Biochemist: The target is a DUF433 domain-containing protein from Cyanobacteriota, possibly just one domain of it, and the binder is a nanobody.

Target sequence: MRLQPISTEYIAIDPGYCFGKPRIAGTRMPVATIAKLYLEMGESLENIVQEYDLSLASVYAAMAYYYDHRQDIDRHTAESEAYVEQIRRNSTPSPLQEKLREIRGE

Starting nanobody: QVQLVESGGGLVQAGGSLRLSCAASGITVGDLLMAWYRQDPGKQRALVARIFSSGRTVYDDSVKGRFTISRDNAKNTVHLQMNSLKPEDTAVYYCNANDVPILIEYWGQGTQVTVSS

Co-folded model of the target and the binder:
């Protein structure tokens, strides 16, 4: 007898938004950002929930998704950082701000 | 083009106060996660205080009640008010900024704080 897996509705991808980065559904918060705050910057999940007006369930889902997709997410983050740095070196202030808004999903 | 420039460090006697300032250019501090870190000789940088874009703050336990981080959006600066200073507070203090949605981090060059007994 095989158990049927279920999907979570907490994490979403939109190919035309934030370069298709996984994010908490209904927000602009990328999964990679939750991971950086918690794992690299040492913020508690409670502070993340309160600061960004998120549910605890969504933050835990983001961390679960991150660990399930860690290699891809970390590679994408490094690629995005390199791309942003290239744009910053090569752009005047106005076009740079428009590109940064696009990357942020704004 | 992004710069963080610390100022306000120096020599002070124990029990005294200093006010560190971090002037930002090329970025807007009100949109960023701002922090002060310290570095002792031969050690890694350690968090002292953090202020979120919302204004919420987090402090290391060793400085709670003595240090206050604040932000002045009109002047694009972040401050660390350091009261009741102890010799153990002697370190190089660094201003740090994170553009959280795009995962970009910036550091200042640091300012020396020396607390003599």

Where is the site?

Structural biologist: It is largely helical. With each chain numbered sequentially, not by an antibody scheme, the nanobody's CDR2 faces the target's acidic E43 and E51, while CDR3 lies against target A32, T33, K36 and M41. All structures and binding outcomes here are computed, and none has been checked by experiment.

Biochemist: Do the nanobody edits S53→P and L103→E together impair binding?

Structural biologist: Yes, predicted binding is impaired. In CDR2, S53 only grazes target E51, whereas CDR3's L103 rests against target A32, T33, K36 and T77. Putting a charge there may be costly, but the variant has no reliable pose, and the pair cannot separate the two edits.

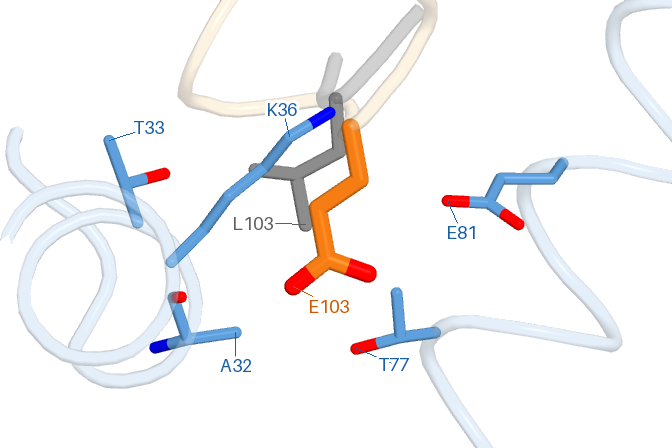
L103→E laid onto the earlier pose near target A32, T33, K36 and T77, with the old side chain gray, the new one orange and target residues blue. Dashes in these pictures mark polar contacts in a single prediction; the text counts only contacts that most of the models share.

Biochemist: Before I order L33→D, does it hurt binding?

Structural biologist: Yes, modelled binding suffers. L33 in CDR1 leans on target M41. No dependable pose emerges with aspartate, but a short, charged side chain is probably a poor partner for methionine.

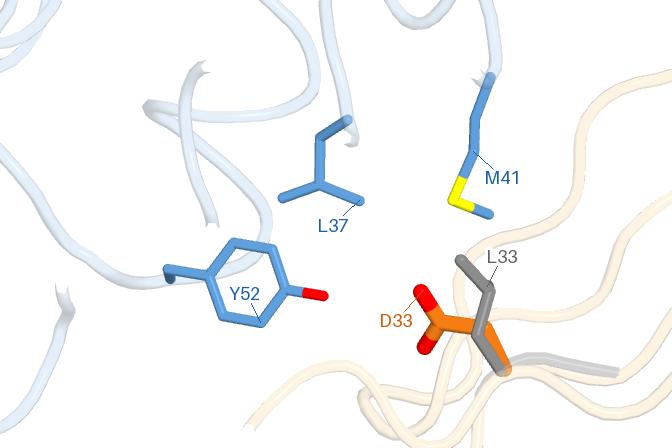
L33→D laid onto the earlier pose, with target L37, M41 and Y52.

Biochemist: Does the R56→P variant bind more tightly or more loosely than the working design?

Structural biologist: More loosely, by prediction. R56 in CDR2 forms a salt bridge with target E51. Proline removes the charge and restricts the backbone, though with the variant's placement uncertain, the cause stays open.

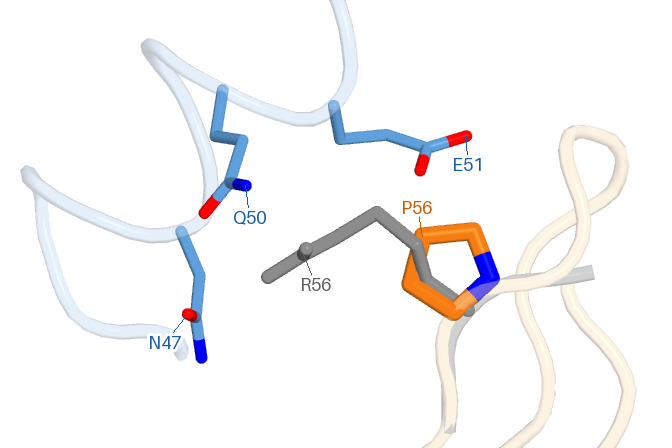
R56→P laid onto the earlier pose, with target N47, Q50 and E51.

Biochemist: If the working design acquires S54→N and I104→H, which way does binding move?

Structural biologist: Downward, the prediction says. CDR2's S54 hydrogen-bonds to target E51, and CDR3's I104 sits against target E81 and V84. Disturbing either contact could be responsible, and the variant cannot be placed with confidence.

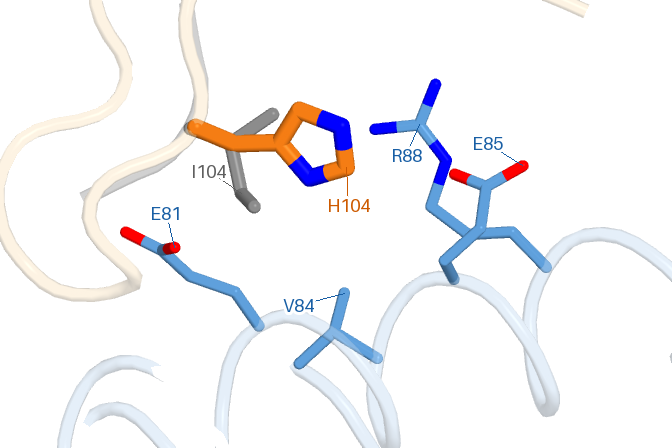
I104→H laid onto the earlier pose, with target E81, V84, E85 and R88.

Biochemist: Does S53→P with N98→F impair binding?

Structural biologist: No, it improves predicted binding, and both edits enter the working design. CDR3's N98 hydrogen-bonds to target K36 and touches M41; phenylalanine trades that bond for packing across target T33, K36, L37 and M41. Binder P53 makes no lasting contact. Elsewhere, binder R56 settles against target E51, and binder L33 loses target M41. I suspect the ring suits this largely nonpolar patch, but neither edit is tested alone.

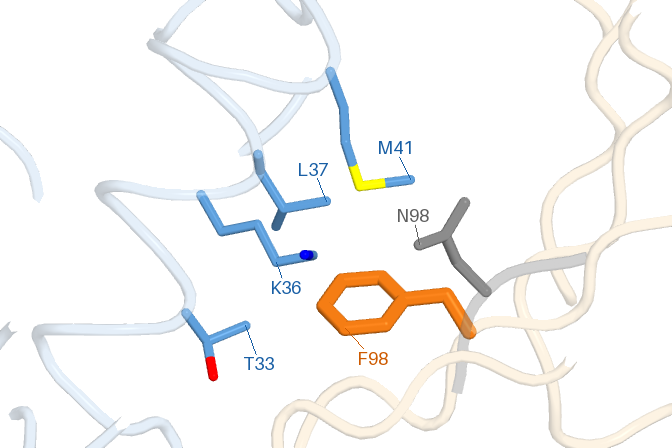
N98→F with target T33, K36, L37 and M41.

Biochemist: Would ordering F52→L with V100→F hurt binding?

Structural biologist: Yes, predicted binding suffers badly. CDR2's F52 lies against target E43 and E51. CDR3's V100 nestles among target M29, T33 and Y52, its backbone hydrogen-bonded to T33. The variant has no trustworthy pose; leucine may cover too little, or phenylalanine may crowd a snug spot.

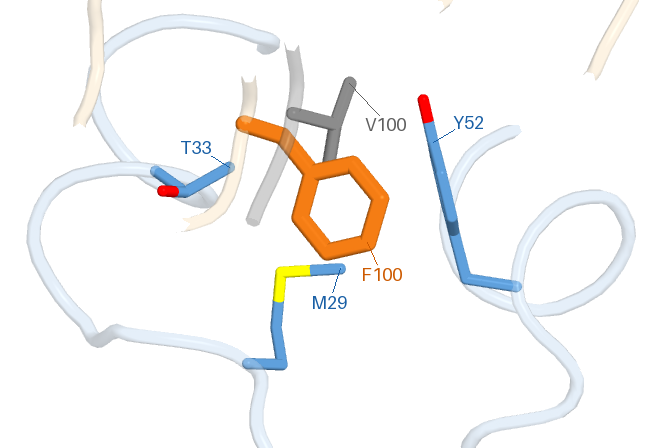
V100→F with target M29, T33 and Y52.

Biochemist: Is binding tighter or looser with L103→E alone?

Structural biologist: Looser, as modelled. The glutamate forms a salt bridge with target K21, hydrogen-bonds to T33 and touches P30, but gives up leucine's contacts with target A32, K36 and T77. The new polar bonds apparently do not repay the lost packing and the cost of stripping water from a charge.

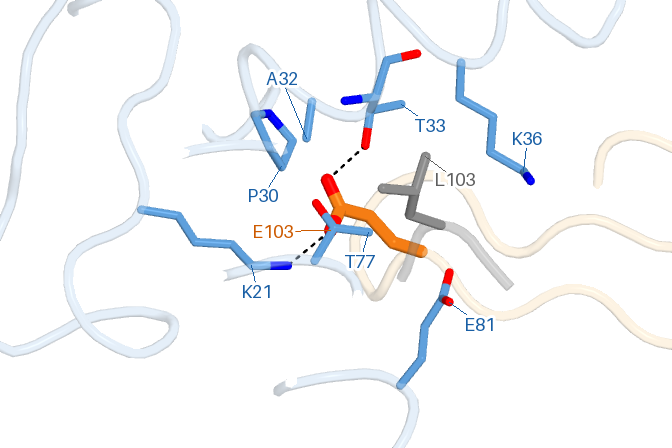
L103→E with target K21, P30, A32, T33, K36 and T77.

Biochemist: Which direction would binding move with F52→R?

Structural biologist: Downward, according to the prediction. Arginine looks complementary to target E43 and E51, yet no convincing pose results. The flat phenylalanine ring may fit against those glutamates' carbon stems better than a flexible, charged chain does.

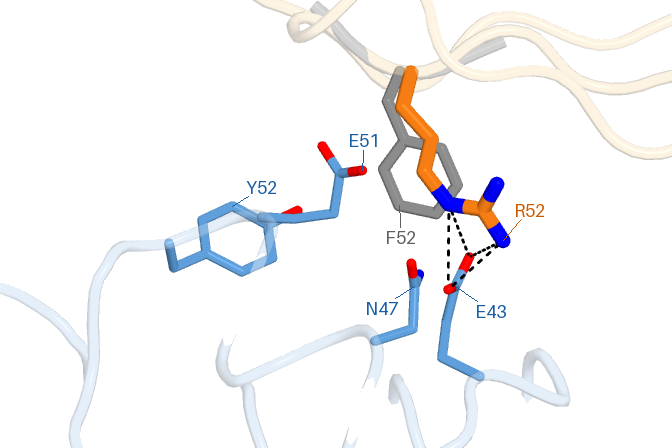
F52→R with target E43, N47, E51 and Y52.

Biochemist: Does D99→S impair binding?

Structural biologist: Yes, computed binding is impaired. CDR3's D99 pairs with target R104, while serine finds no steady partner, and binder R56 also loses its packing against target E51. The missing salt bridge is a plausible cause.

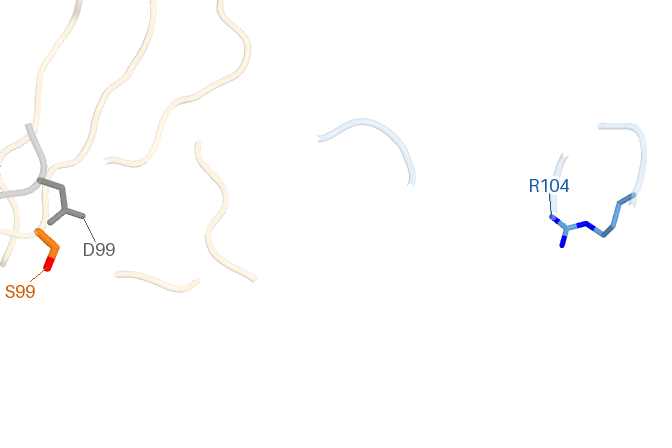
D99→S with target R104.

Biochemist: Before L32→N goes on the order sheet, does it hurt?

Structural biologist: No, it actually helps predicted binding, and the working design keeps it. Neither leucine nor asparagine at this CDR1 position touches the target consistently, so the contacts do not explain the gain.

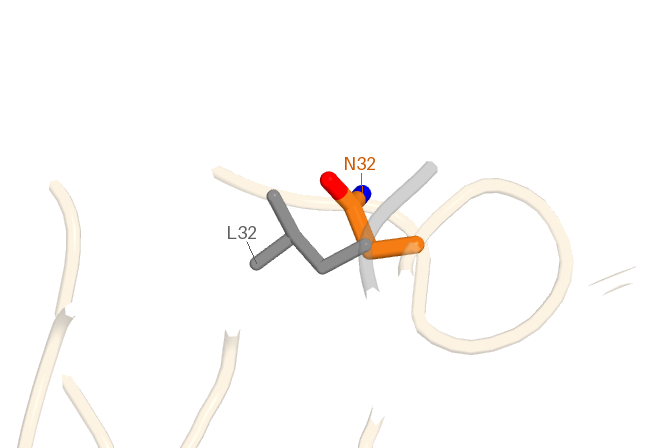
L32→N, with no target residue near enough to draw.

Biochemist: Does the P101→Y variant bind more tightly or more loosely?

Structural biologist: Far more tightly, by prediction, so the edit is carried forward. CDR3's P101 only brushes target R28 and P30, whereas tyrosine lies against target R28 and M29. The pose shifts, and binder V100 loses its contact with M29. A broad aromatic ring suits both arginine and methionine, and probably reaches loop surface that proline cannot.

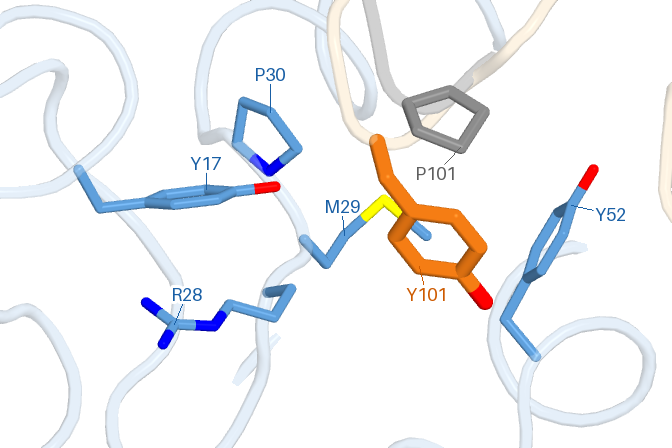
P101→Y with target Y17, R28, M29, P30 and Y52.

Biochemist: Suppose the working design acquires R56→T. Where does binding go?

Structural biologist: Probably nowhere; the prediction stays about flat, and arginine stays. R56 now bridges to target E43 and E51 and touches N47. Threonine hydrogen-bonds to E51 and rests against it. As the pose shifts, binder R50 gains a salt bridge with target E43 and a hydrogen bond to the M41 backbone, and binder F52 meets target Y52. These gains may compensate, which suggests that proline's earlier cost involves more than lost charge.

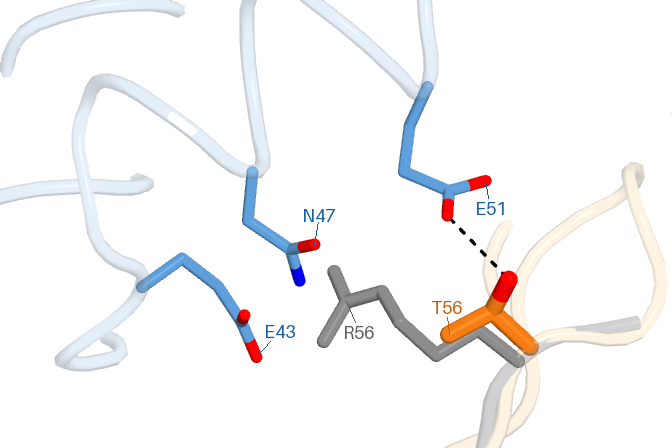
R56→T with target E43, N47 and E51.

Biochemist: Do F52→R and S54→Y together impair binding?

Structural biologist: Yes, predicted binding is severely impaired. Binder R52 still contacts target E43 and E51 and adds a salt bridge to E43, and binder E105 no longer sits close to the like-charged target E40. But Y54 merely leans on target E51, without serine's backbone and side-chain hydrogen bonds. That loss may compound the cost of F52→R, already unfavorable alone.

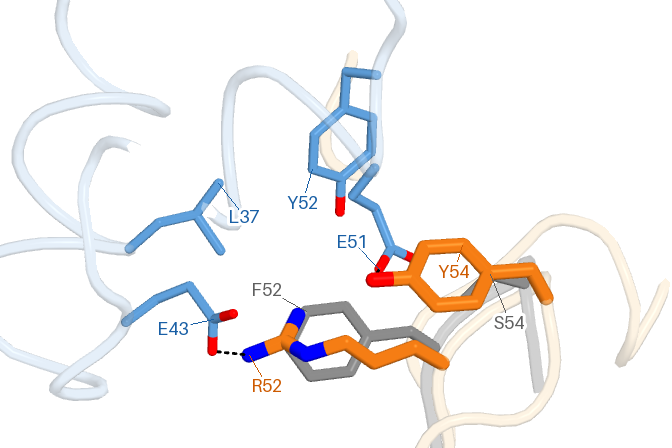
F52→R and S54→Y with target L37, E43, E51 and Y52.

Biochemist: If I order V58→I with L103→K, does binding suffer?

Structural biologist: Yes, it is expected to. Either residue at CDR2 position 58 hardly reaches target E43. Lysine keeps leucine's contacts with target A32, T33 and T77, adds K36 and forms a salt bridge with target E81. The pose shifts, bringing binder Q1, V100 and I102 against target P93, M29 and I103, respectively. These gains do not explain the decline; lysine beside target K36 may be unfavorable, but that edit is not isolated.

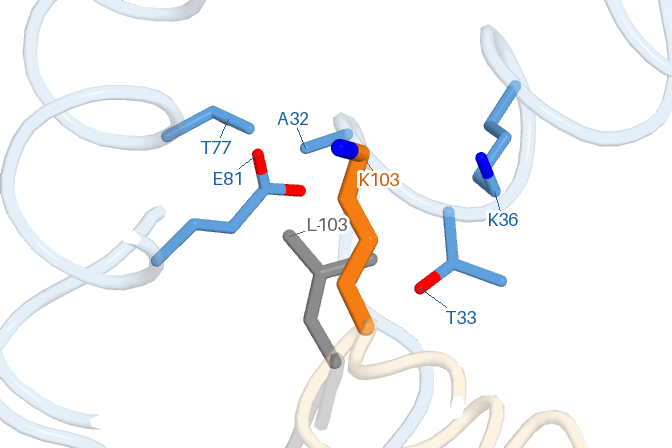
L103→K with target A32, T33, K36, T77 and E81.

Biochemist: Is the S54→R variant tighter or looser than the working design?

Structural biologist: Neither; it is predicted to bind about as well, so serine stays. Arginine gives up the hydrogen bonds to target E51 but lies along it and bonds to the backbone of target Q50. Binder F52 and R56 gain packing against target Y52 and E51, respectively, which may help balance the exchange.

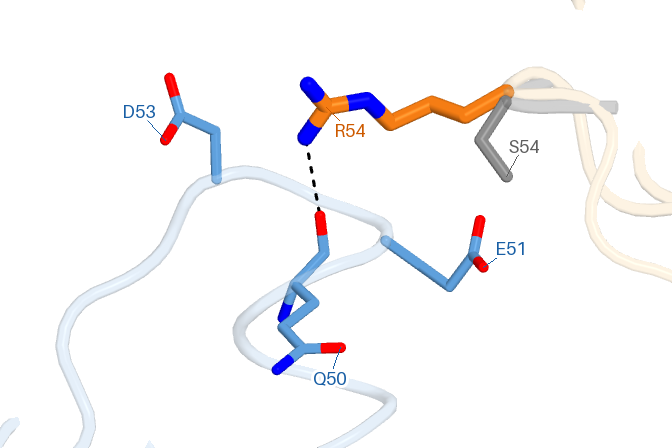
S54→R with target Q50, E51 and D53.

Biochemist: And which way would S54→D move binding?

Structural biologist: Downward, as computed. Aspartate replaces the hydrogen bonds to target E51 with a negative charge beside it. In the shifted pose, binder D99 pairs with target R104, binder I102 meets target L100 and I103, and binder E105 escapes target E40. Repulsion from E51 and the lost bonds seem to outweigh all that.

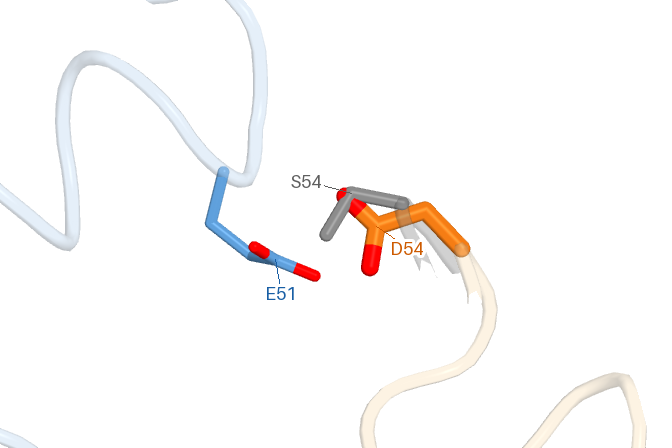
S54→D with target E51.

Biochemist: Which design comes out best overall?

Structural biologist: The one carrying L32→N, S53→P, N98→F and P101→Y. Its predicted binding is far better than the starting nanobody's, and its interface is modelled with confidence.

Final sequence: QVQLVESGGGLVQAGGSLRLSCAASGITVGDNLMAWYRQDPGKQRALVARIFPSGRTVYDDSVKGRFTISRDNAKNTVHLQMNSLKPEDTAVYYCNAFDVYILIEYWGQGTQVTVSS

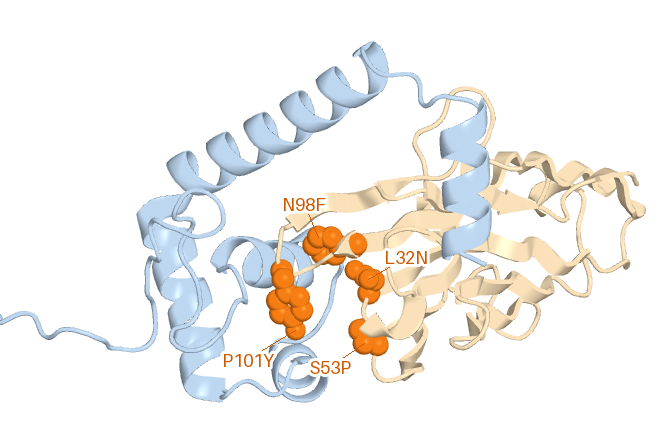
The whole final complex, with the target pale blue, the binder pale orange and side chains that differ from the start as orange spheres.

Biochemist: So what does this target want from a binder?

Structural biologist: The predictions favor aromatic and nonpolar packing from CDR3. The clearest case is Y101 against target R28 and M29, alongside L103 against target A32, T33 and T77. They also favor F98 on target K36 and M41, and a compact V100 on target T33 and Y52, though the evidence for both comes from paired edits. Binder D99 is preferred to serine, even though its salt bridge is absent from the final pose. In CDR1, they favor L33 by target M41 and, for unclear reasons, N32.

Facing target E43 and E51, they favor phenylalanine at binder position 52 and hydrogen-bond donors nearby: serine or arginine at 54, arginine or threonine at 56. They disfavor acids at binder positions 33, 54 and 103, arginine at 52 and proline at 56. An added salt bridge is no guarantee here, since several variants gain one and still lose predicted binding.